# Antibody variants against a Pseudomonas antitoxin protein

The target is the antitoxin Xre/MbcA/ParS-like toxin-binding domain-containing protein from Pseudomonas.

Target sequence (its residues carry no prefix): MAKPHARPVHRQSGASLLRSTLSPDQHDRYLEVLDAAKSLFGGDLDAALHWLSCPLKAFGGKAPAAMVTTRLETDTAIELIRRLEHGFVA

Starting antibody Fv (heavy chain H: and light chain L:, each numbered sequentially): VH: QVQLVQSGAEVKKPGASVKVSCKASGYTFTSYAIHWVRQAPGQGLEWMGYISPSTGGTNYHQNFKDRVTMTRDTSISTAYMELSRLRSDDTAVYYCARDKEYYGITLGFDPWGQGTTVTVSS VL: DIVMSQSPSSLSASVGDRVTITCKSSQSVYISFYDENVLAWYQQKPGKSPKLLIYWASNRASGVPDRFSGSGSGTDFTLTISSLQPEDFATYYCQQFYNGPTFGQGTKLEIK

This is the structural model for those sequences.
């Protein structure tokens, strides 16, 4: 299971590192997952990024950031994020 | 060269709508969000919202949410911003700008379009 | 919204002067995941669109002269022009990207 790098080595490395490992389609799916995670954390980008890197049992041990291989996988991740967001609303 | 080219100046009456276009060239249009920012005469920059060209998904600032519509046509690499129910205080230069980002982390807006002056007067 | 406050609102300086402009955010714009501050500086000349100068608080954008530098972290940021040139007459804006983007009100720099 691949984890995103927790801290970039130099100032541009984080964004560059992610780009070097994803195809254009996977990059777009990653942005969808990130956008959903930002909404879940009330706009807290840092919290969303940390959460995206953590393996989850609900995803078979994959981190949400890794749920970008197929459209179905990404839709599954976004659906779970939306359910978590609704669960925070009484 | 990476470039955003906007449609020409518009003069409108209160209550009308305006639709500004922004044509991208020199990069993969669907890989970067397009933001819209306006600037009233003699004033600062006001963020209006963005559109994701790949999904068509939008995010609007609260002040514009009920009057703005952002769209795109990926076949011609063009984004659009439409502002309805215009009033005199909507007179401004309207800019499109590319969200220069890598994997969701914004570096800044680069490039900006040349701006489109919209004048709203009776 | 994160409020971005710039100081001063305007200043006059001579060619060759060292100029500093400050920007303060109402909350931190630091991303611990990347160890970066998501803060940019723009230059806007009269009648022109803004031009990106500095990204992530201290990184100079491509083609920007090395007399421009950025510093700061968390909530307090500074743009420095080490030796002012006549073409640096402009208004300068800071901008955060931690959440919905917001701009500072601008600092107008006039060359004496």
């Amino acid at each position: 299971m691949a984890k995103p790098h927790a801290r970039p080595v130099h100032r541009q490395s984080g964004a560059s590192l992610l780009r070097s490992t994803l195809s254009p389609d996977q990059h777009d799916r990653y942005l969808e997952v990130l956008d959903a995670a930002k909404s879940l954390f009330g706009g807290d980008l840092d919290a969303a990024l940390h959460w995206l890197s953590c393996p989850l049992k609900a995803f078979g041990g994959k981190a949400p950031a890794a749920m970008v291989t197929t459209r179905l996988e990404t839709d599954t991740a976004i659906e779970l994020i939306r359910r978590l967001e609704h669960g925070f609303v009484a | 060269q990476v470039q955003l080219v906007q449609s020409g100046a518009e003069v409108k009456k209160p209550g009308a709508s305006v639709k500004v276009s922004c044509k991208a060239s020199g990069y993969t249009f669907t890989s970067y969000a397009i933001h819209w920012v306006r600037q009233a005469p003699g004033q600062g920059l006001e963020w209006m919202g963005y559109i994701s060209p790949s999904t068509g998904g939008t995010n609007y600032h609260q002040n514009f949410k009920d009057r703005v519509t952002m769209t795109r046509d990926t076949s011609i690499s063009t984004a659009y911003m439409e502002l309805s129910r215009l009033r005199s205080d909507d007179t401004a230069v309207y800019y499109c700008a590319r969200d220069k980002e890598y994997y969701g982390i914004t570096l800044g807006f680069d490039p900006w379009g040349q701006g489109t002056t919209v004048t709203v007067s009776s | 919204d994160i409020v971005m406050s710039q100081s001063p609102s305007s200043l006059s300086a001579s060619v060759g002067d060292r100029v500093t402009i400050t920007c303060k955010s109402s909350q931190s714009v630091y991303i611990s995941f990347y160890d970066e501050n998501v803060l940019a500086w723009y230059q806007q000349k009269p009648g022109k669109s803004p031009k990106l100068l500095i990204y992530w608080a201290s990184n100079r954008a491509s083609g920007v002269p090395d007399r421009f530098s950025g510093s700061g972290s968390g909530t307090d940021f500074t743009l420095t022009i080490s030796s002012l040139q006549p073409e640096d007459f402009a208004t300068y804006y800071c901008q955060q990207f931690y959440n919905g983007p917001t701009f500072g009100q601008g600092t107008k720099l006039e060359i004496k």

All structures and binding outcomes here are computed predictions, and none has been measured in an experiment.

1. What does L:S32->K do in CDR-L1, the light chain's first binding loop? The variant ranks worse, so the starting design remains the parent sequence. The serine hydrogen-bonds to target D46 and H50 through its side chain, and to D46 through its backbone. With lysine, the complex cannot be modelled reliably. A positive charge near an aspartate sounds attractive, but this site probably needs the short reach of a serine hydroxyl.

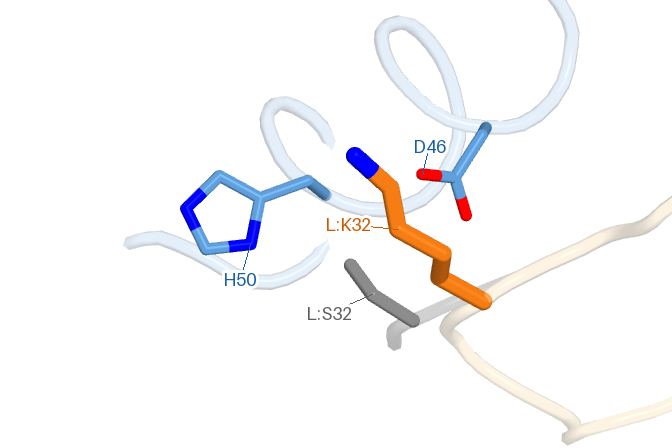
L:S32->K beside target D46 and H50, with the old side chain in gray, the new one in orange and target residues in blue. Throughout, dashed lines are the polar contacts of just the one model drawn; a bond that most other predictions lack is treated as absent in the text.

2. How does H:G104->W fare in CDR-H3? It ranks worse than the parent sequence. The glycine just grazes target Y30, L31 and L34, and the tryptophan variant has no dependable placement. Having no side chain may be what lets the loop lie close to this target helix.

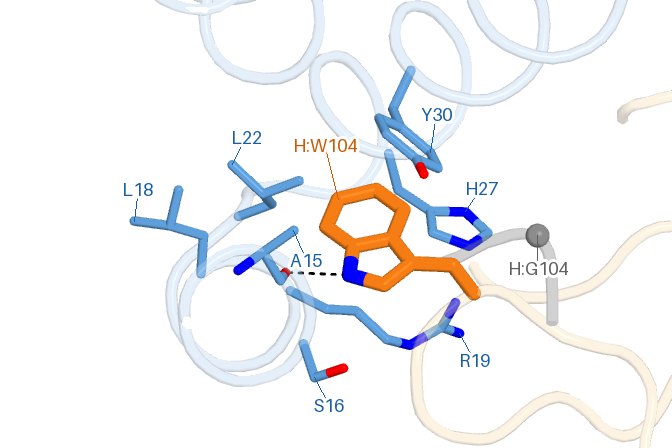
H:G104->W with nearby target residues, including L18, L22, H27 and Y30.

3. Does moving a side-chain branch with L:I31->L matter? Yes, the variant ranks better and becomes the parent sequence. Isoleucine at this CDR-L1 position rests against target L45 and D46, and leucine keeps both while also reaching L49. The antibody shifts, and the backbone of L:F33 gains a hydrogen bond to target H50. Leucine branches farther from the backbone, which seems to fit this leucine-rich patch more closely.

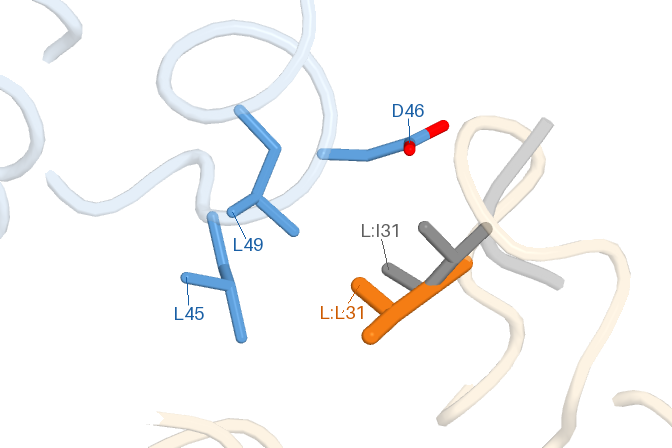
L:I31->L next to target L45, D46 and L49.

4. What happens with H:S54->D in CDR-H2? This swap ranks far worse. The serine makes a hydrogen bond to target D28, whereas the aspartate variant yields no trustworthy complex. A likely reason is that it trades a hydrogen-bond donor for a negative charge facing another negative charge.

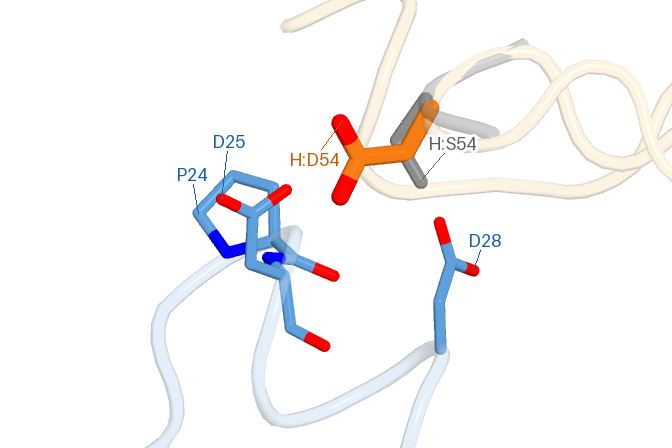
H:S54->D laid onto the earlier design's pose, near target P24, D25 and D28.

5. And L:D35->M, back in CDR-L1? The ranking is far worse. The aspartate has no consistent target contact in the parent sequence, and it is unclear how the methionine variant sits. The loop may rely on a charged or polar residue here, but the contacts do not explain the result.

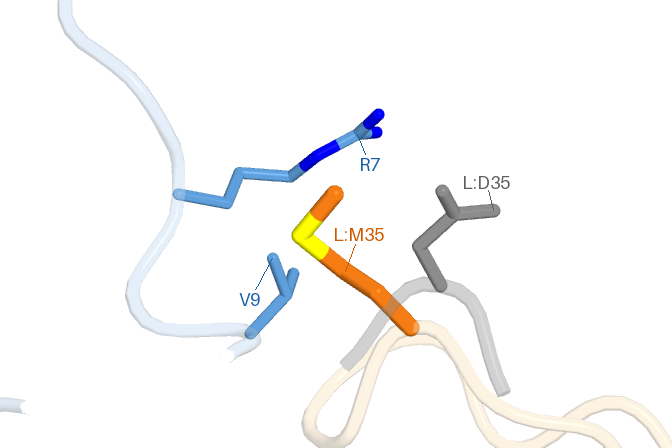
L:D35->M laid onto the earlier design's pose, near target R7 and V9.

6. What comes of H:S52->R in CDR-H2? It ranks better, and the swap joins the parent sequence. Serine makes no lasting contact, while arginine lies against target L31. As the antibody repositions, H:Y103 also gains packing with target H27, and L:Y98 with target D44. Arginine's length may matter more than its charge, since its new contact is with a leucine.

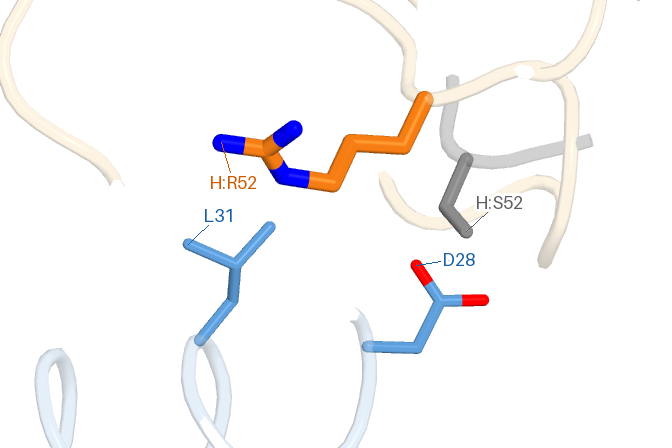
H:S52->R beside target D28 and L31.

7. Where does H:L107->P in CDR-H3 land? It ranks far worse than the parent sequence. The leucine touches target P4, but proline holds no stable contact and the antibody moves. Proline also restricts the backbone, so it may reshape the loop as well as remove leucine's packing.

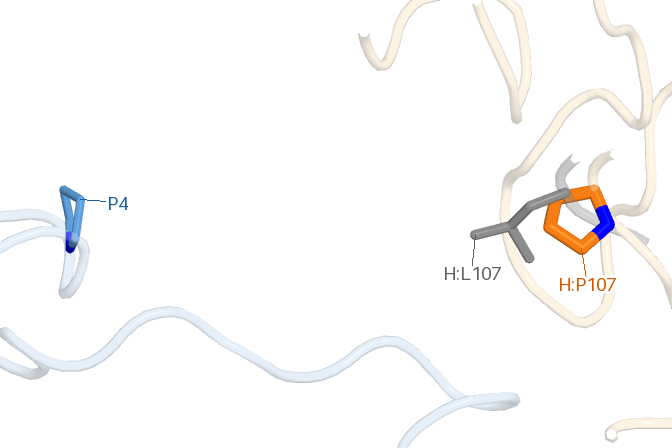
H:L107->P with target P4.

8. Does L:Y30->N in CDR-L1 change the ranking? It does, leaving the variant far worse. Both residues only brush target D46, and the differences appear elsewhere. In the shifted complex, H:R52 meets target D35 and H:T55 meets target E32. However, the hydrogen bonds from H:S54 to D28 and from L:Y98 to D44 disappear, as does the contact of L:L31 with L49. The tyrosine ring may help position the residues that grip the target.

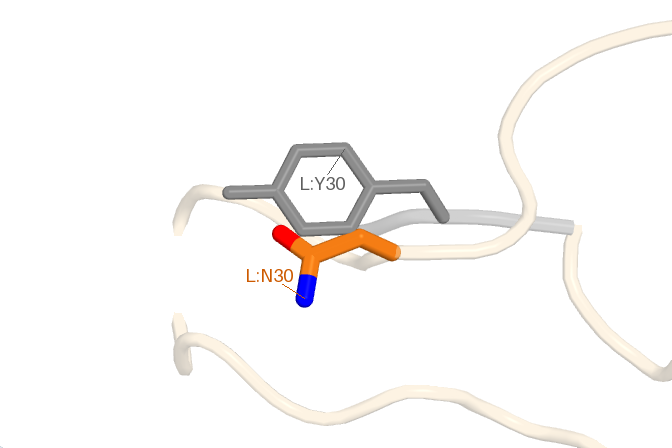
L:Y30->N, with no target residue close enough to be drawn.

9. What about L:Y98->N in CDR-L3? This variant ranks worse. The tyrosine lies across target D44, L45 and D46, hydrogen-bonding to D44 and to the backbone of D46. Asparagine only skims G43 and L45, and L:L31 loses target L49 as the antibody shifts. Although asparagine can form hydrogen bonds, it appears too short to make these ones.

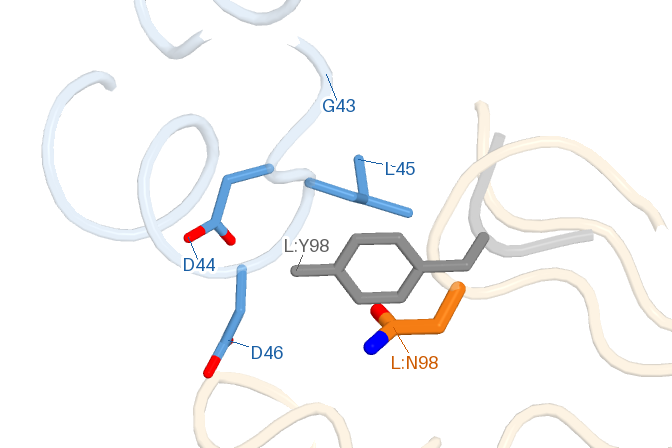
L:Y98->N alongside target G43, D44, L45 and D46.

10. What does an added hydroxyl, L:F33->Y, do in CDR-L1? The variant ranks better and takes over as the parent sequence. Tyrosine keeps phenylalanine's packing against target L49, H50 and S53 and its backbone hydrogen bonds to D46 and H50. It adds both kinds of contact with K3. The complex also adjusts: H:Y102 bonds to the backbone of target A6, and H:Y103 trades H27 for H5 and S20. The benefit plausibly comes from engaging more of the target's N-terminal stretch.

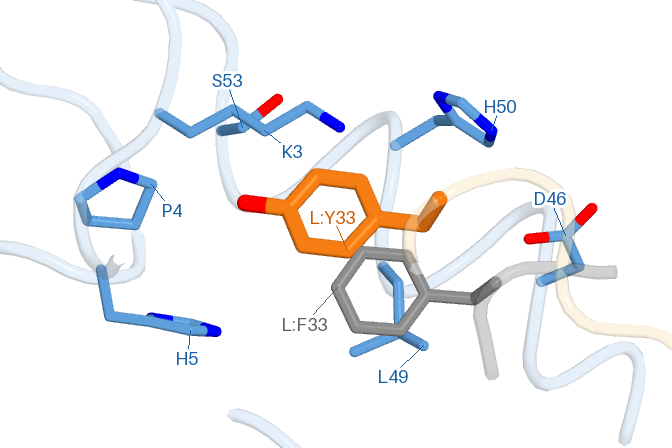
L:F33->Y among target K3, P4, H5, D46, L49, H50 and S53.

11. How does L:S32->Q compare with the parent sequence? It ranks far worse. Glutamine keeps the backbone hydrogen bond to target D46 but loses serine's side-chain bonds to D46 and H50. The antibody moves, bringing H:T55 against target E32 while breaking the bonds from L:Y33 to H50 and from H:S54 to D28. As with lysine, a longer polar side chain seems unable to reproduce serine's geometry.

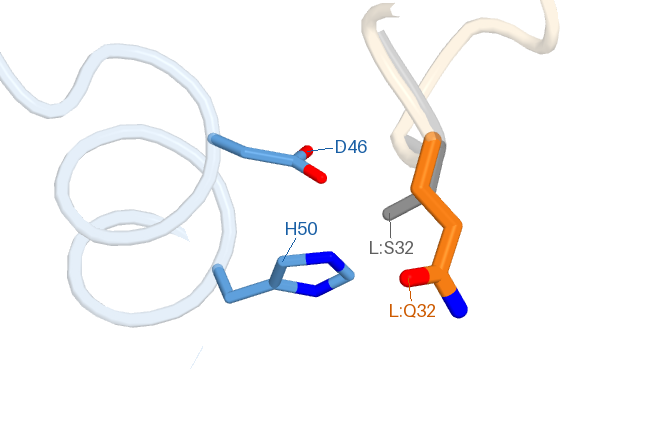
L:S32->Q beside target D46 and H50.

12. What is the effect of H:Y103->W in CDR-H3? The larger ring ranks worse. Tyrosine contacts target H5, S20, L22 and Y30. Tryptophan keeps the last two and exchanges the others for R19 and H27. In the altered pose, L:D35 loses the packing and salt bridge it now has with target R7 in the parent sequence. Fitting the ring may come at the expense of the N-terminal contacts.

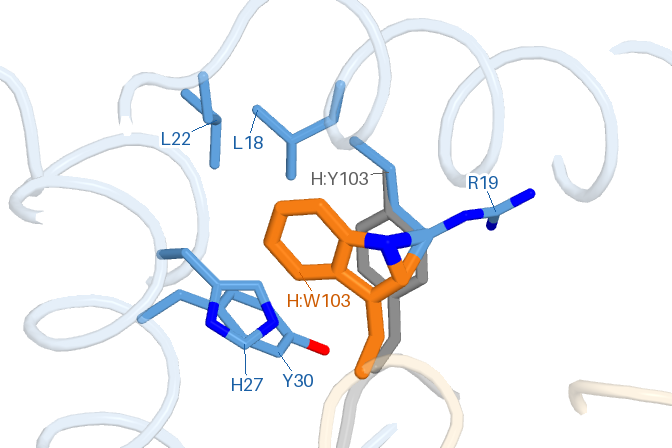
H:Y103->W with the old binder laid onto the new pose, near target L18, R19, L22, H27 and Y30.

13. How does an aromatic swap, L:S32->F, turn out? It ranks far worse. Phenylalanine reaches target R11 and retains the backbone bond to D46, but it has no hydroxyl to bond with D46 and H50. The shifted heavy chain gains some packing, yet loses hydrogen bonds to target D28, H27 and A6, and H:R52 ends up near the like charge of target K38. Again, serine's small size and hydroxyl appear to be what count.

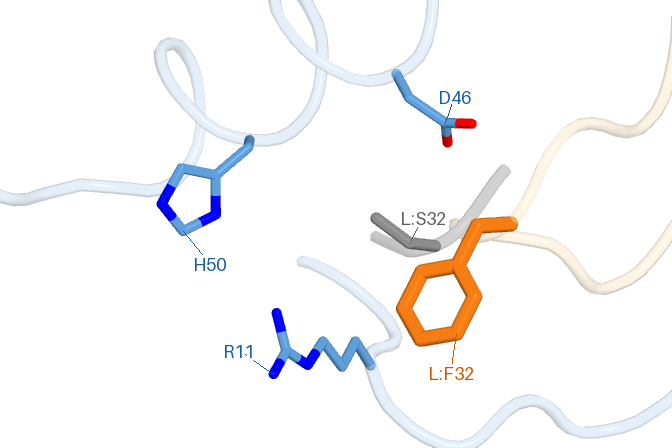
L:S32->F with target R11, D46 and H50.

14. Does H:L107->I make a difference in CDR-H3? Yes, it ranks worse. Leucine no longer has a consistent target contact in this parent sequence, and isoleucine has none either. Even so, L:D35 loses its salt bridge, packing and backbone hydrogen bond with target R7. Together with the proline result, this suggests that leucine supports the loop's shape, though direct contacts offer no explanation.

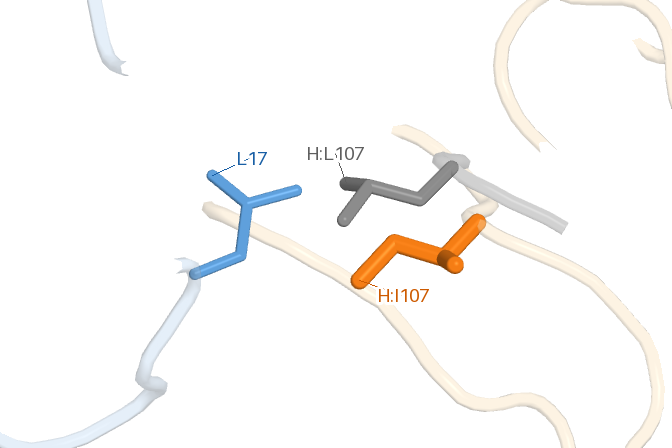
H:L107->I near target L17.

15. What follows from L:A61->V in CDR-L2? The swap ranks worse than the parent sequence. Neither residue holds on to the target, but L:Y34 and L:D35 both lose backbone hydrogen bonds to target R7. The effect looks indirect, and the contacts do not show how the extra bulk causes it.

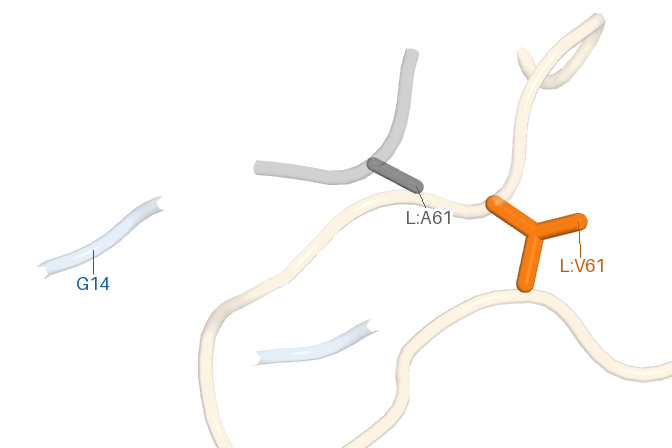
L:A61->V near target G14.

16. Where does L:Y33->V rank? Far worse than the parent sequence. Valine still touches target L49 and H50 and keeps the backbone bond to D46, but it gives up K3, S53 and the backbone bond to H50. Contacts from other antibody residues to target H5, A6 and R7 also drop away. An aromatic ring probably supplies the reach to span the helix and the N-terminal stretch.

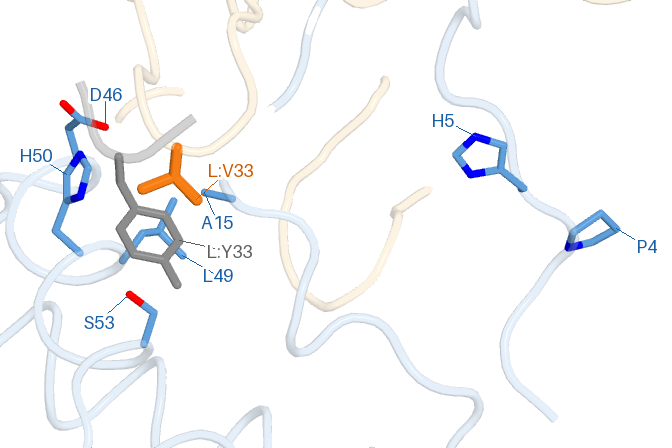
L:Y33->V among target residues including H5, D46, L49, H50 and S53.

17. What does H:G104->L bring to CDR-H3? A far worse ranking. Glycine lightly touches target H27, Y30, L31 and L34, while leucine presses against L22, H27 and Y30. Next door, H:Y103 gains target P8 but loses S20 and L22, and H:Y102 loses its bond to A6. Taken with the tryptophan variant, this suggests that bulk here displaces useful neighbors.

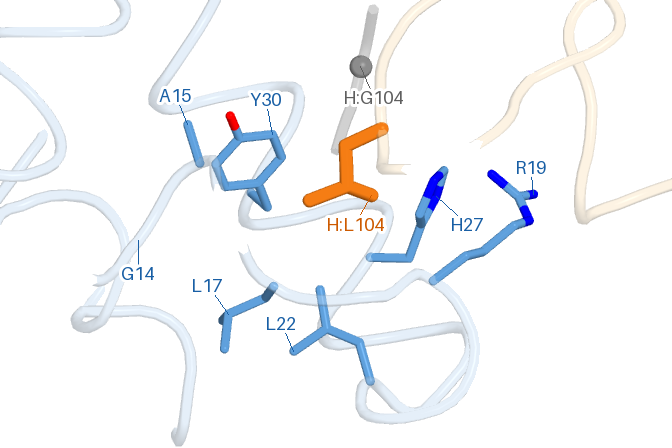
H:G104->L with target residues including R19, L22, H27 and Y30.

18. What if L:L31->G removes a CDR-L1 side chain? The variant ranks far worse. Leucine's packing against target L45, D46 and L49 shrinks to a faint contact with D46. The antibody resettles, with H:Y50 engaging target D35 and H:T55 touching E32, but heavy-chain hydrogen bonds to D28, H27 and A6 are lost. The rankings of glycine, isoleucine and leucine seem to follow how well each covers this patch.

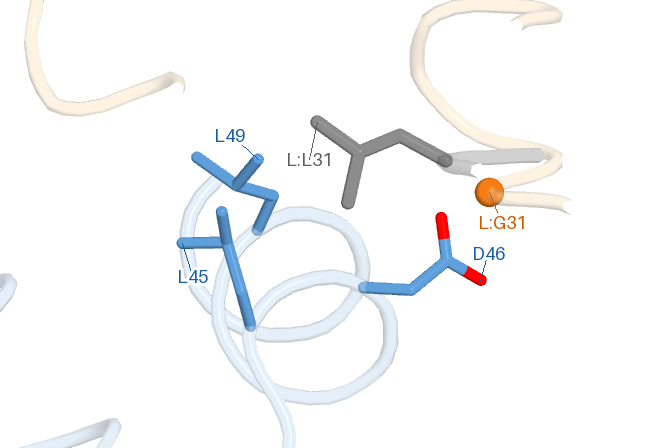
L:L31->G next to target L45, D46 and L49.

The best design overall carries L:I31->L, H:S52->R and L:F33->Y. It ranks far better than the starting design, and its interface is predicted with confidence.

Its sequence is: VH: QVQLVQSGAEVKKPGASVKVSCKASGYTFTSYAIHWVRQAPGQGLEWMGYIRPSTGGTNYHQNFKDRVTMTRDTSISTAYMELSRLRSDDTAVYYCARDKEYYGITLGFDPWGQGTTVTVSS VL: DIVMSQSPSSLSASVGDRVTITCKSSQSVYLSYYDENVLAWYQQKPGKSPKLLIYWASNRASGVPDRFSGSGSGTDFTLTISSLQPEDFATYYCQQFYNGPTFGQGTKLEIK

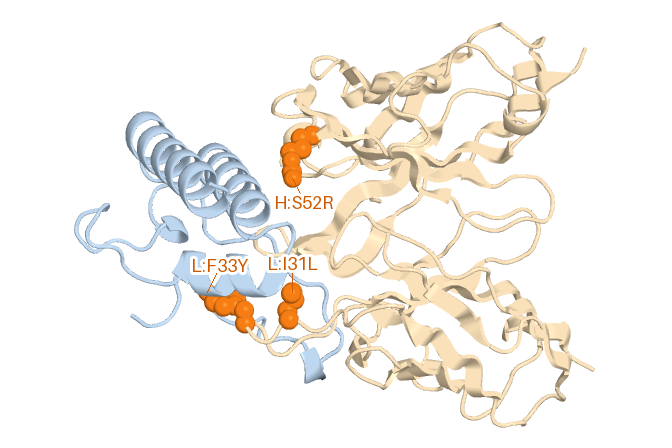
The whole final complex, with the target in pale blue, the binder in pale orange and the side chains that differ from the start as orange spheres.

Against this target, the predictions favor a close fit to the stretch from D44 to S53. That means leucine at L:31, a small hydrogen-bonding serine at L:32, an aromatic ring at L:33 (preferably tyrosine) and tyrosine at L:98. H:I105 adds hydrophobic packing against target L45 and L49. Nearby, the acidic L:D35 and L:E36 form salt bridges with target R7, and L:E36 also with R11, although no variant tests H:I105 or L:E36.

On the heavy chain, the predictions favor a long arginine at H:52 against target L31, serine at H:54 facing D28, tyrosine at H:103 against L22 and Y30, and glycine at H:104. They disfavor bulk at L:32 or H:104, a negative charge beside target D28, and shorter side chains at L:31, L:33 or L:98. They also favor keeping L:Y30, L:A61 and H:L107, where every swap tried ranks worse even though these residues make little direct contact with the target.